The target is a DUF3016 domain-containing protein from Colwelliaceae.

Target sequence: MKKLLTLTLVALLASCSSTIVEPETVSATDGLATVTLIKPRDFSDIDPGNFGIQSDFEQNVANKLAEALADHFKETDVTIDITFTDIDLAGETRFNMQEIRVLKDLYIPRMSFEYVIKDVAGNVTLADTVDIKDMSYLSHRLFGREANELIGYDTRMLIEYFEKVL

Starting minibinder sequence: EENIDGIYYDEDDGNYEAEVKYDEDEEKYYLINGDDLKEVEIIQENGEYILIYKGQKYRILLLTISKKLKIYTLKLEKLN

A model of the two together, with the target as the first chain:
Amino acid sequence: MKKLLTLTLVALLASCSSTIVEPETVSATDGLATVTLIKPRDFSDIDPGNFGIQSDFEQNVANKLAEALADHFKETDVTIDITFTDIDLAGETRFNMQEIRVLKDLYIPRMSFEYVIKDVAGNVTLADTVDIKDMSYLSHRLFGREANELIGYDTRMLIEYFEKVL
Amino acid sequence: EENIDGIYYDEDDGNYEAEVKYDEDEEKYYLINGDDLKEVEIIQENGEYILIYKGQKYRILLLTISKKLKIYTLKLEKLN
Repeated sequence: MKKLLTLTLVALLASCSSTIVEPETVSATDGLATVTLIKPRDFSDIDPGNFGIQSDFEQNVANKLAEALADHFKETDVTIDITFTDIDLAGETRFNMQEIRVLKDLYIPRMSFEYVIKDVAGNVTLADTVDIKDMSYLSHRLFGREANELIGYDTRMLIEYFEKVL
Repeated sequence: EENIDGIYYDEDDGNYEAEVKYDEDEEKYYLINGDDLKEVEIIQENGEYILIYKGQKYRILLLTISKKLKIYTLKLEKLN
């Protein structure tokens, strides 16, 4: 019977208080657009449904928002850095074949975010903190494939905001 | 339809737009028209927000709040 003497090196890493309170974030960059979600688990409605994976859905929402901003504003000479503090997706998720949301007048889309727009030289040209809600989103419905997108109405609301300010 | 004291008609969608600010001390809303401020009333009825100015009612369709500017930007549907 042999005793094996094992030298175990234990390293303790101390972190400052800033790392203790650092919010969980999800981010996506697509060309000119960077989208960040701050603590998306606490958002009013960013729900993938009962069998969806929350973290994958949060990343997919961030990716889709960044892609939409980049695609729509690709011919501008600006960058958009946007951080969301709340999202309430249009409709309400139901148990069905997929994570298809039910759309009703009561389930309006809402977003709370802050953003910075920079020109090609990197100068901030616009910055604001904004809350938006579209109480009439079903009065001009999306059609075809866009109407079946999980965040089609939410994306439209955000794009229309930036069309007015850019 | 005509523009009235900072309520502007948008021919593209047939609706109106307005900018409003809230005075916390007076607890009143003011319609912004350049340097001119006119008192407006905003009420909530049956789950809808209604802006009332000079007897004319508008349903608030879209509400955007700029926290930096402290301005409410409204899309309005004229009622009646």

All structures here are computed, so every effect on binding is a prediction rather than a measurement.

Round 1 makes the binder mutations E17Y, L61H and K68N. In the starting design, E17 forms a salt bridge with target K164, L61 pairs its backbone with target M135 and rests against S136, and K68 hydrogen-bonds to target A127 and D128. The combination is predicted to be severely damaging, and the starting design remains the incumbent, the best so far. The variant has no reliable modeled placement on the target, and no single mutation can be blamed.

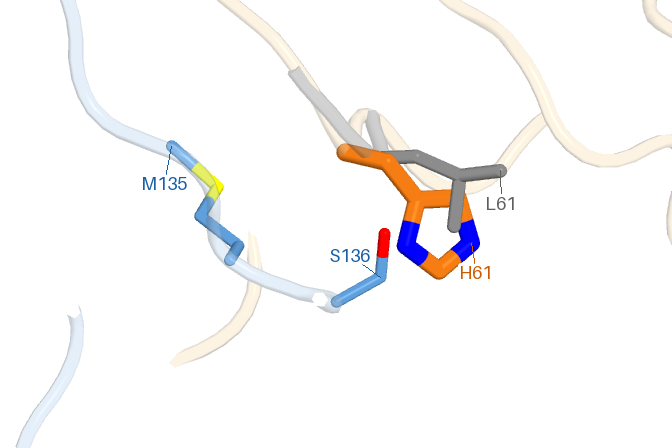
L61H is overlaid on the earlier pose, with the old side chain gray, the new one orange, and target M135 and S136 blue. These views use one predicted model apiece and draw its polar contacts as dashes; some don't hold up in repeat predictions, and the text doesn't count them.

Round 2 tests K67H. This loop lysine pairs its backbone with target T129 and forms a salt bridge with target D131. The mutation is predicted to improve binding and is carried forward. Histidine keeps the pairing, hydrogen-bonds to target D131, and adds packing against target V130 and a bond from its backbone to target D128. The broader fit probably outweighs the lost salt bridge.

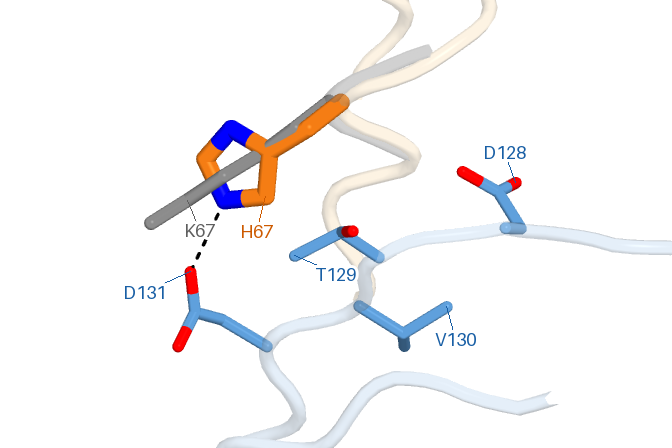
K67H is shown with target D128, T129, V130 and D131.

Round 3 combines I60V and T64I in the binder strand that pairs with the target. I60 leans on target M135, and T64 on target Y161. The variant ranks better and becomes the incumbent. V60 only grazes target M135, but I64 reaches target I132, Y161 and K164, and binder Y49 gains a hydrogen bond to target K133. Isoleucine plausibly suits the largely nonpolar surface between the target's strand and helix, although the mutations are not tested separately.

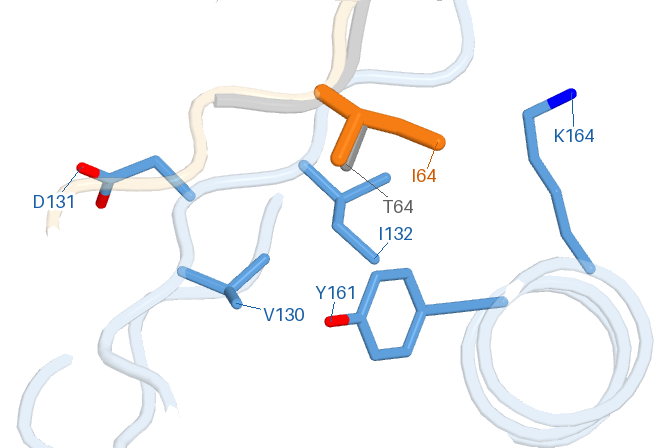
T64I appears with target I132, Y161, K164 and their neighbors.

Round 4 introduces N3D, G47V and L62N. The loop residues N3 and G47 have no lasting contact with the target, while L62, in the pairing strand, lies against target D134. The set is predicted to be advantageous, and all three are kept. D3 still makes no steady contact, V47 packs against target L106 and I108, and N62 hydrogen-bonds to the backbone of target K133. Binder L63 also picks up contact with target M135. The new hydrophobic contact at V47 is an attractive explanation, but this round cannot divide the credit.

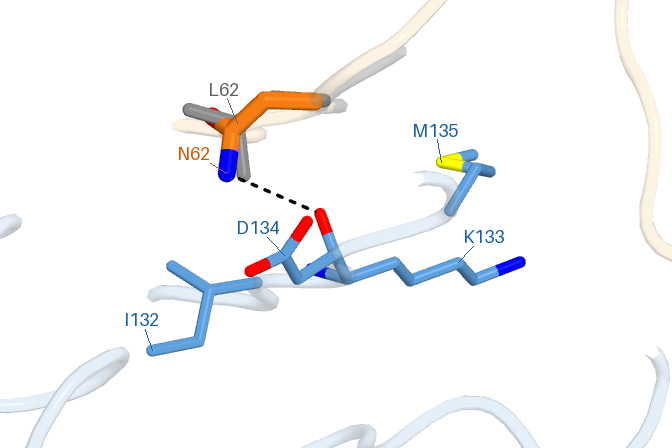
L62N is shown beside target I132 through M135.

Round 5 tries K68E, at a loop residue that touches target D128 and hydrogen-bonds to it through its backbone. The variant ranks worse and is dropped. Glutamate preserves those contacts, though binder V60 loses touch with target M135. A negative charge beside the target's aspartate is the likely cost.

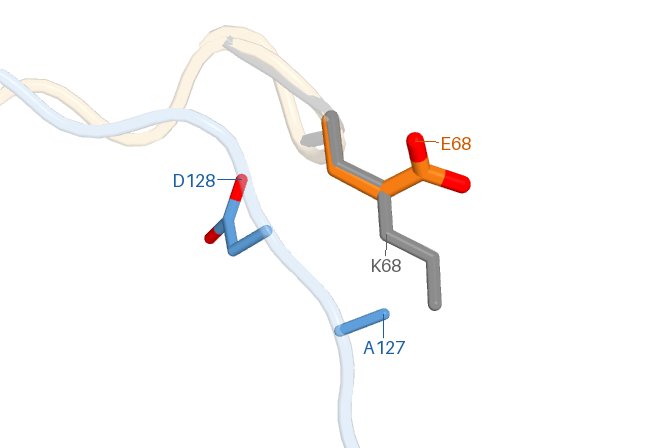
K68E is drawn with target A127 and D128.

Round 6 pairs Y49M with L63N. Both original side chains lie against target M135; Y49 also hydrogen-bonds to target K133, while L63 packs against that lysine and pairs with its backbone. Binding is predicted to be greatly impaired, so the incumbent stands. No dependable complex emerges. Removing an aromatic ring and making the leucine polar may strip away the nonpolar cover over target M135.

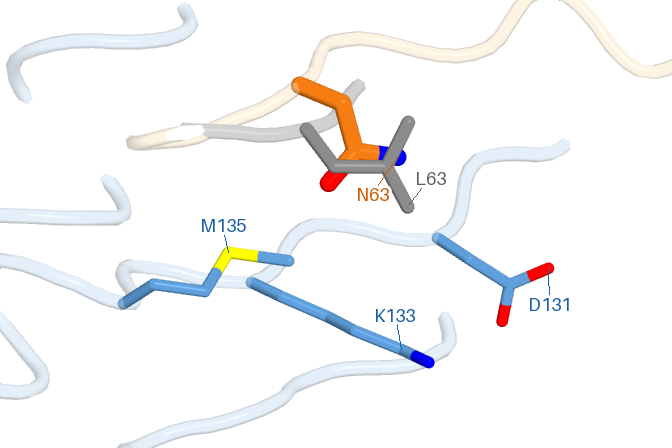
L63N is superimposed on the earlier pose near target D131, K133 and M135.

Round 7 makes A18V together with the reversions V47G and I64T. A18 has no steady target contact, V47 touches target L106 and I108, and I64 touches target I132, Y161 and K164. The result ranks far worse and is discarded. V18 adds no contact, G47 only brushes target L106, and T64 no longer reaches target K164. Binder Y49 and L63 also lose their packing with target M135, and binder N62 its bond to target K133. The loss is consistent with a need for hydrophobic bulk at position 47, position 64 or both.

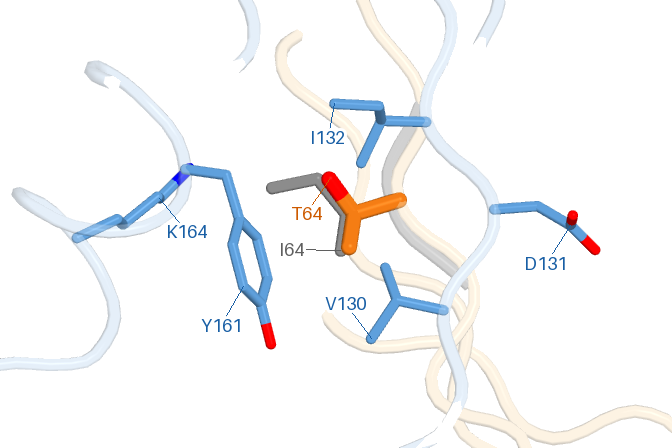
I64T is shown among target residues including I132, Y161 and K164.

Round 8 tests L63W and K68V. L63 sits against target K133 and M135, and K68 against target D128. The pair is predicted to be highly damaging and is not kept. Both new residues retain the old contacts, but binder V47 loses target I108 and binder N62 loses its bond to target K133. The bulky tryptophan may displace neighboring parts of the interface, though removing the lysine could also contribute.

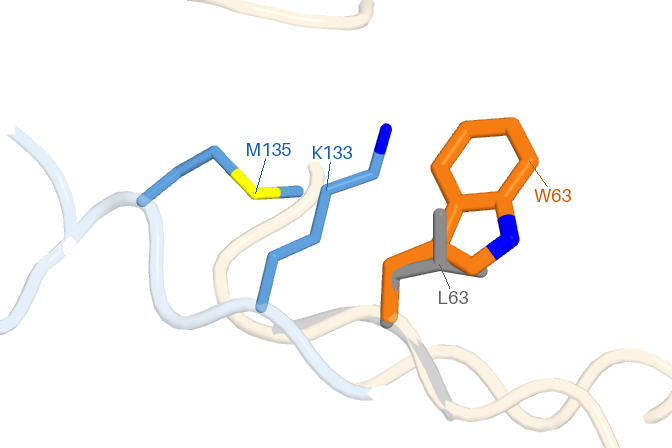
L63W appears with target K133 and M135.

Round 9 makes the single mutation I65N. This strand isoleucine pairs its backbone with target D131 and packs against it. The variant ranks far below the incumbent, which stays. It cannot be placed on the target with confidence. Asparagine could in principle form the same backbone bond, so the likely loss is isoleucine's packing and its strong preference for a β-strand.

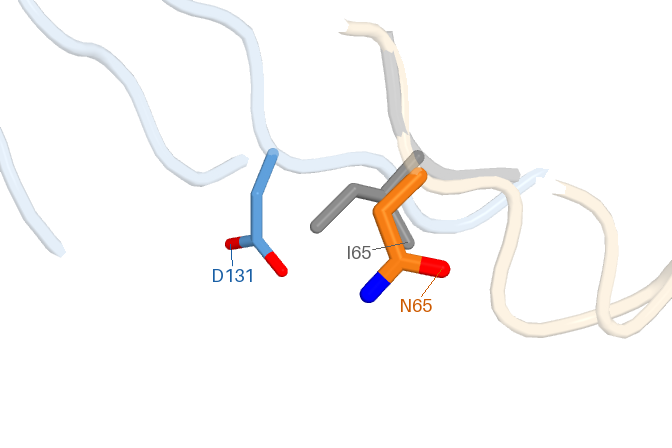
I65N is drawn beside target D131.

Round 10 tries L61I. In the incumbent, L61 makes backbone hydrogen bonds with target M135 and S136 and rests on the serine. The swap is predicted to impair binding, and leucine is retained. Isoleucine makes the same contacts, but neighboring binder V60 loses target M135. Branching closer to the backbone may disturb this end of the strand.

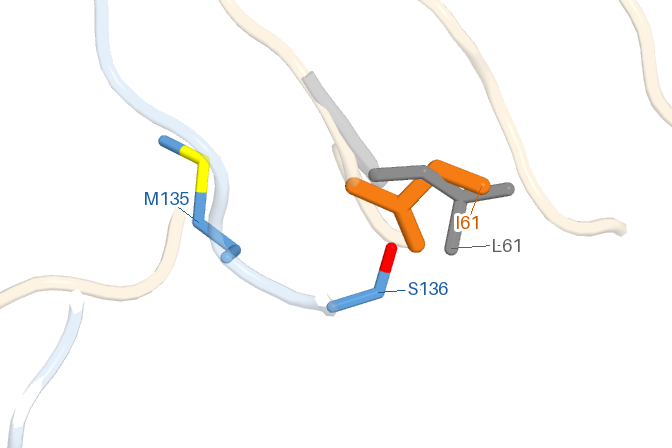
L61I is shown with target M135 and S136.

Round 11 tests N62F, replacing the side chain that hydrogen-bonds to the backbone of target K133. The mutation is predicted to be tolerated, ranking about level with the incumbent without replacing it. Phenylalanine gives up the bond and lies against target I132, D134, M157 and E160. The added packing may simply offset the lost polar contact.

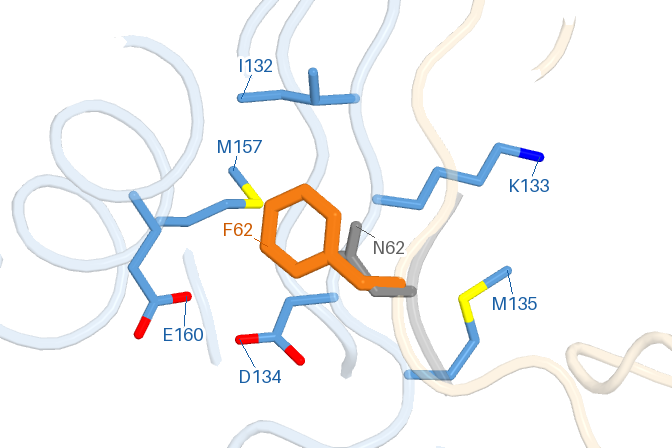
N62F appears among target residues including I132, D134, M157 and E160.

Round 12 combines I64R and I65T. I64 nestles against target I132, Y161 and K164, while I65 pairs with target D131. Together they are predicted to impair binding severely, and neither is kept. No reliable bound arrangement is found. Arginine would bring a positive charge onto a largely nonpolar patch beside a target lysine, and threonine would make the strand more polar still; either could matter.

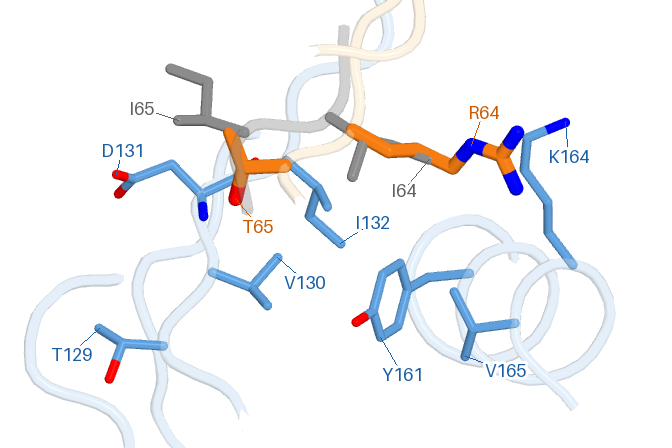
I64R and I65T are overlaid on the earlier pose near target D131, I132, Y161 and K164.

Round 13 introduces L61M and S66L. L61 pairs with target M135 and S136, and S66, at the strand's other end, hydrogen-bonds to target D128. This variant ranks far worse and is set aside. Its position on the target is uncertain. Leucine cannot reproduce the serine's side-chain bond and needs more room, which may explain the result, although methionine's share is unknown.

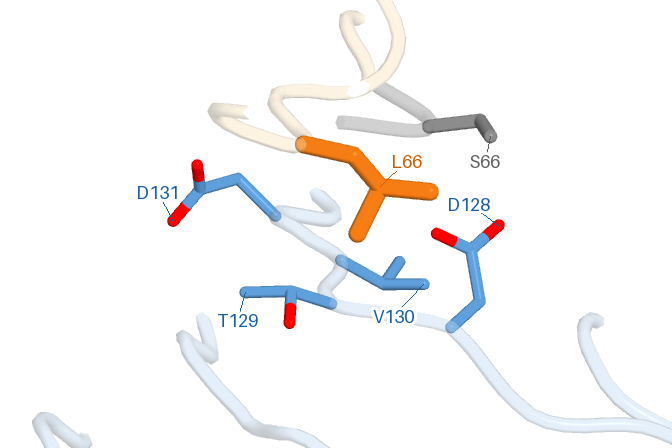
S66L is laid onto the earlier pose beside target D128 through D131.

Round 14 makes V47M, L61W and I64K. V47 contacts target L106 and I108, L61 contacts target M135 and S136, and I64 contacts target I132, Y161 and K164. The trio is predicted to be strongly damaging, leaving the incumbent in place. There is no trustworthy complex to inspect. A lysine near target K164 is one plausible problem, and larger side chains at the other sites are another.

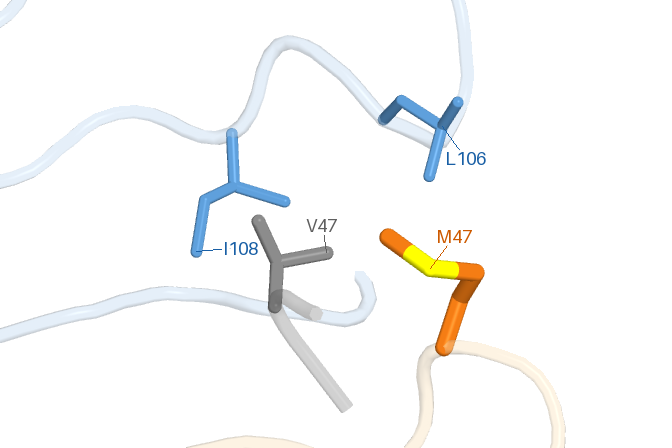
V47M is superimposed on the earlier pose with target L106 and I108.

Round 15 tests the reversion N62L, again replacing the asparagine that bonds to the backbone of target K133. Predicted binding is essentially unchanged, and the incumbent keeps N62. Leucine packs against target I132 and D134, while binder L63 loses contact with target M135. Since undoing L62N costs so little, the gain in round 4 probably comes from its companions, with G47V the likelier source because it adds target contacts.

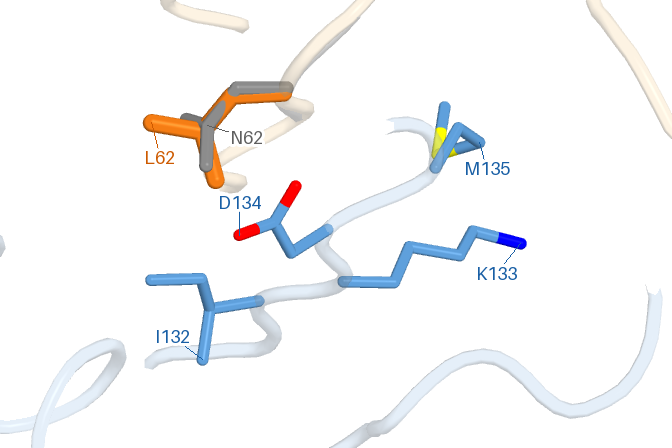
N62L is drawn with target I132 through M135.

Round 16 combines E17R, L61P and S66F. E17 forms the salt bridge with target K164, L61 pairs with target M135 and S136, and S66 bonds to target D128. The variant ranks far worse and is rejected. No convincing placement results, and each mutation offers a possible cause. Arginine reverses a complementary charge, proline lacks the backbone NH used in strand pairing, and phenylalanine puts a large ring where a small polar group sits.

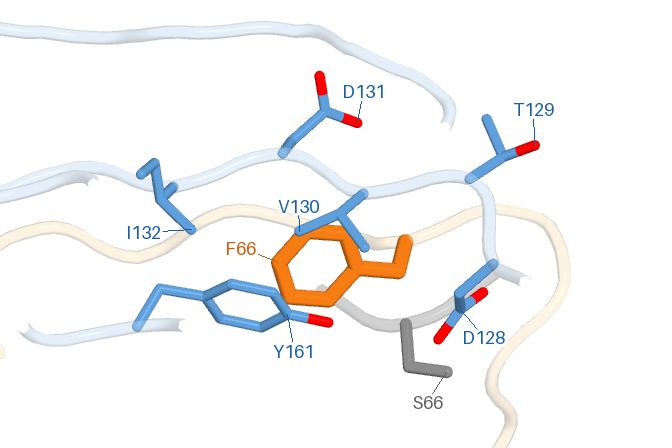
S66F is overlaid on the earlier pose with target D128 through I132 and Y161.

Round 17 pairs L61I with L63M. L61 rests on target S136, and L63 on target K133 and M135. The pair is predicted to be damaging, so both leucines stay. M63 retains the old contacts, but I61 loses a hydrogen bond to target S136, and binder V60 again loses target M135. L61I already ranks worse alone, so methionine need not be responsible.

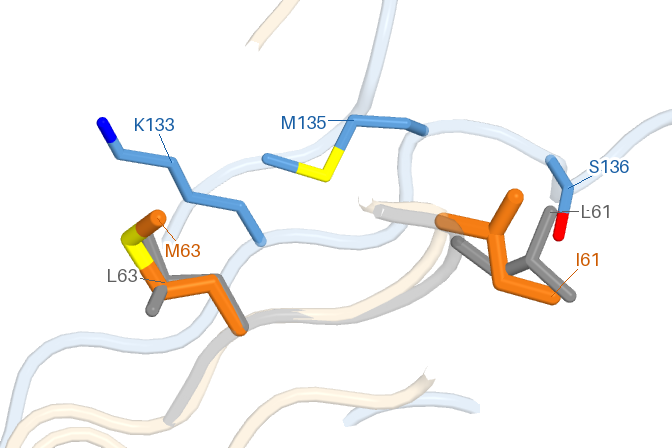
L63M and L61I are shown with target K133, M135 and S136.

Round 18 tests V47M alone, at the loop valine that touches target L106 and I108. It ranks worse than the incumbent and is not adopted. Methionine keeps only the contact with target L106, while binder Y49 loses its bond to target K133 and binder V60 its contact with target M135. Compact valine seems to fit this patch better than a long, flexible side chain.

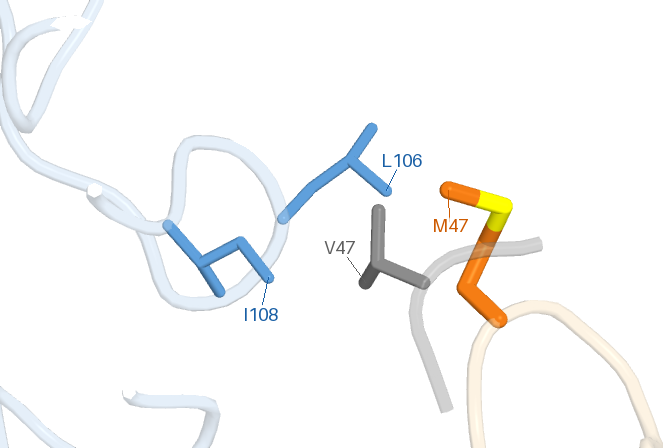
V47M appears beside target L106 and I108.

The best design overall is the incumbent from round 4, carrying N3D, G47V, I60V, L62N, T64I and K67H. It ranks far better than the starting design, and its interface is predicted with confidence.

Final minibinder sequence: EEDIDGIYYDEDDGNYEAEVKYDEDEEKYYLINGDDLKEVEIIQENVEYILIYKGQKYRVLNLIISHKLKIYTLKLEKLN

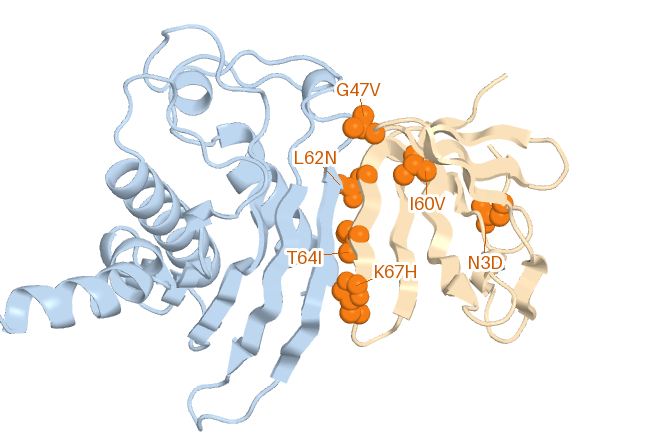
The whole final complex shows the target in pale blue and the binder in pale orange, with side chains that differ from the start as orange spheres.

Against this target, the predictions favor a binder strand and adjoining loop that pair with target T129 through S136, using the backbones of binder positions 61, 63, 65 and 67. Side chains matter even there: the preferred residues are leucine at 61 and 63, strand-forming isoleucine at 65, and histidine over lysine at 67. Compact hydrophobic residues are favored around this pairing, with binder V47 against target L106 and I108, and binder I64 against target I132, Y161 and K164. Binder Y49 and L63 cover target M135, while binder position 62 accepts asparagine, leucine or phenylalanine about equally.

The favored design also keeps small, polar S66 near target D128 and acidic E17 near target K164, though neither is tested alone. On the binder, the predictions argue against glutamate at 68, asparagine at 65, isoleucine at 61 and methionine at 47. Less directly, because the evidence comes from combined mutations, they discourage positive charge at 64, bulk at 66, a polar or very large residue at 63, and proline in the pairing strand.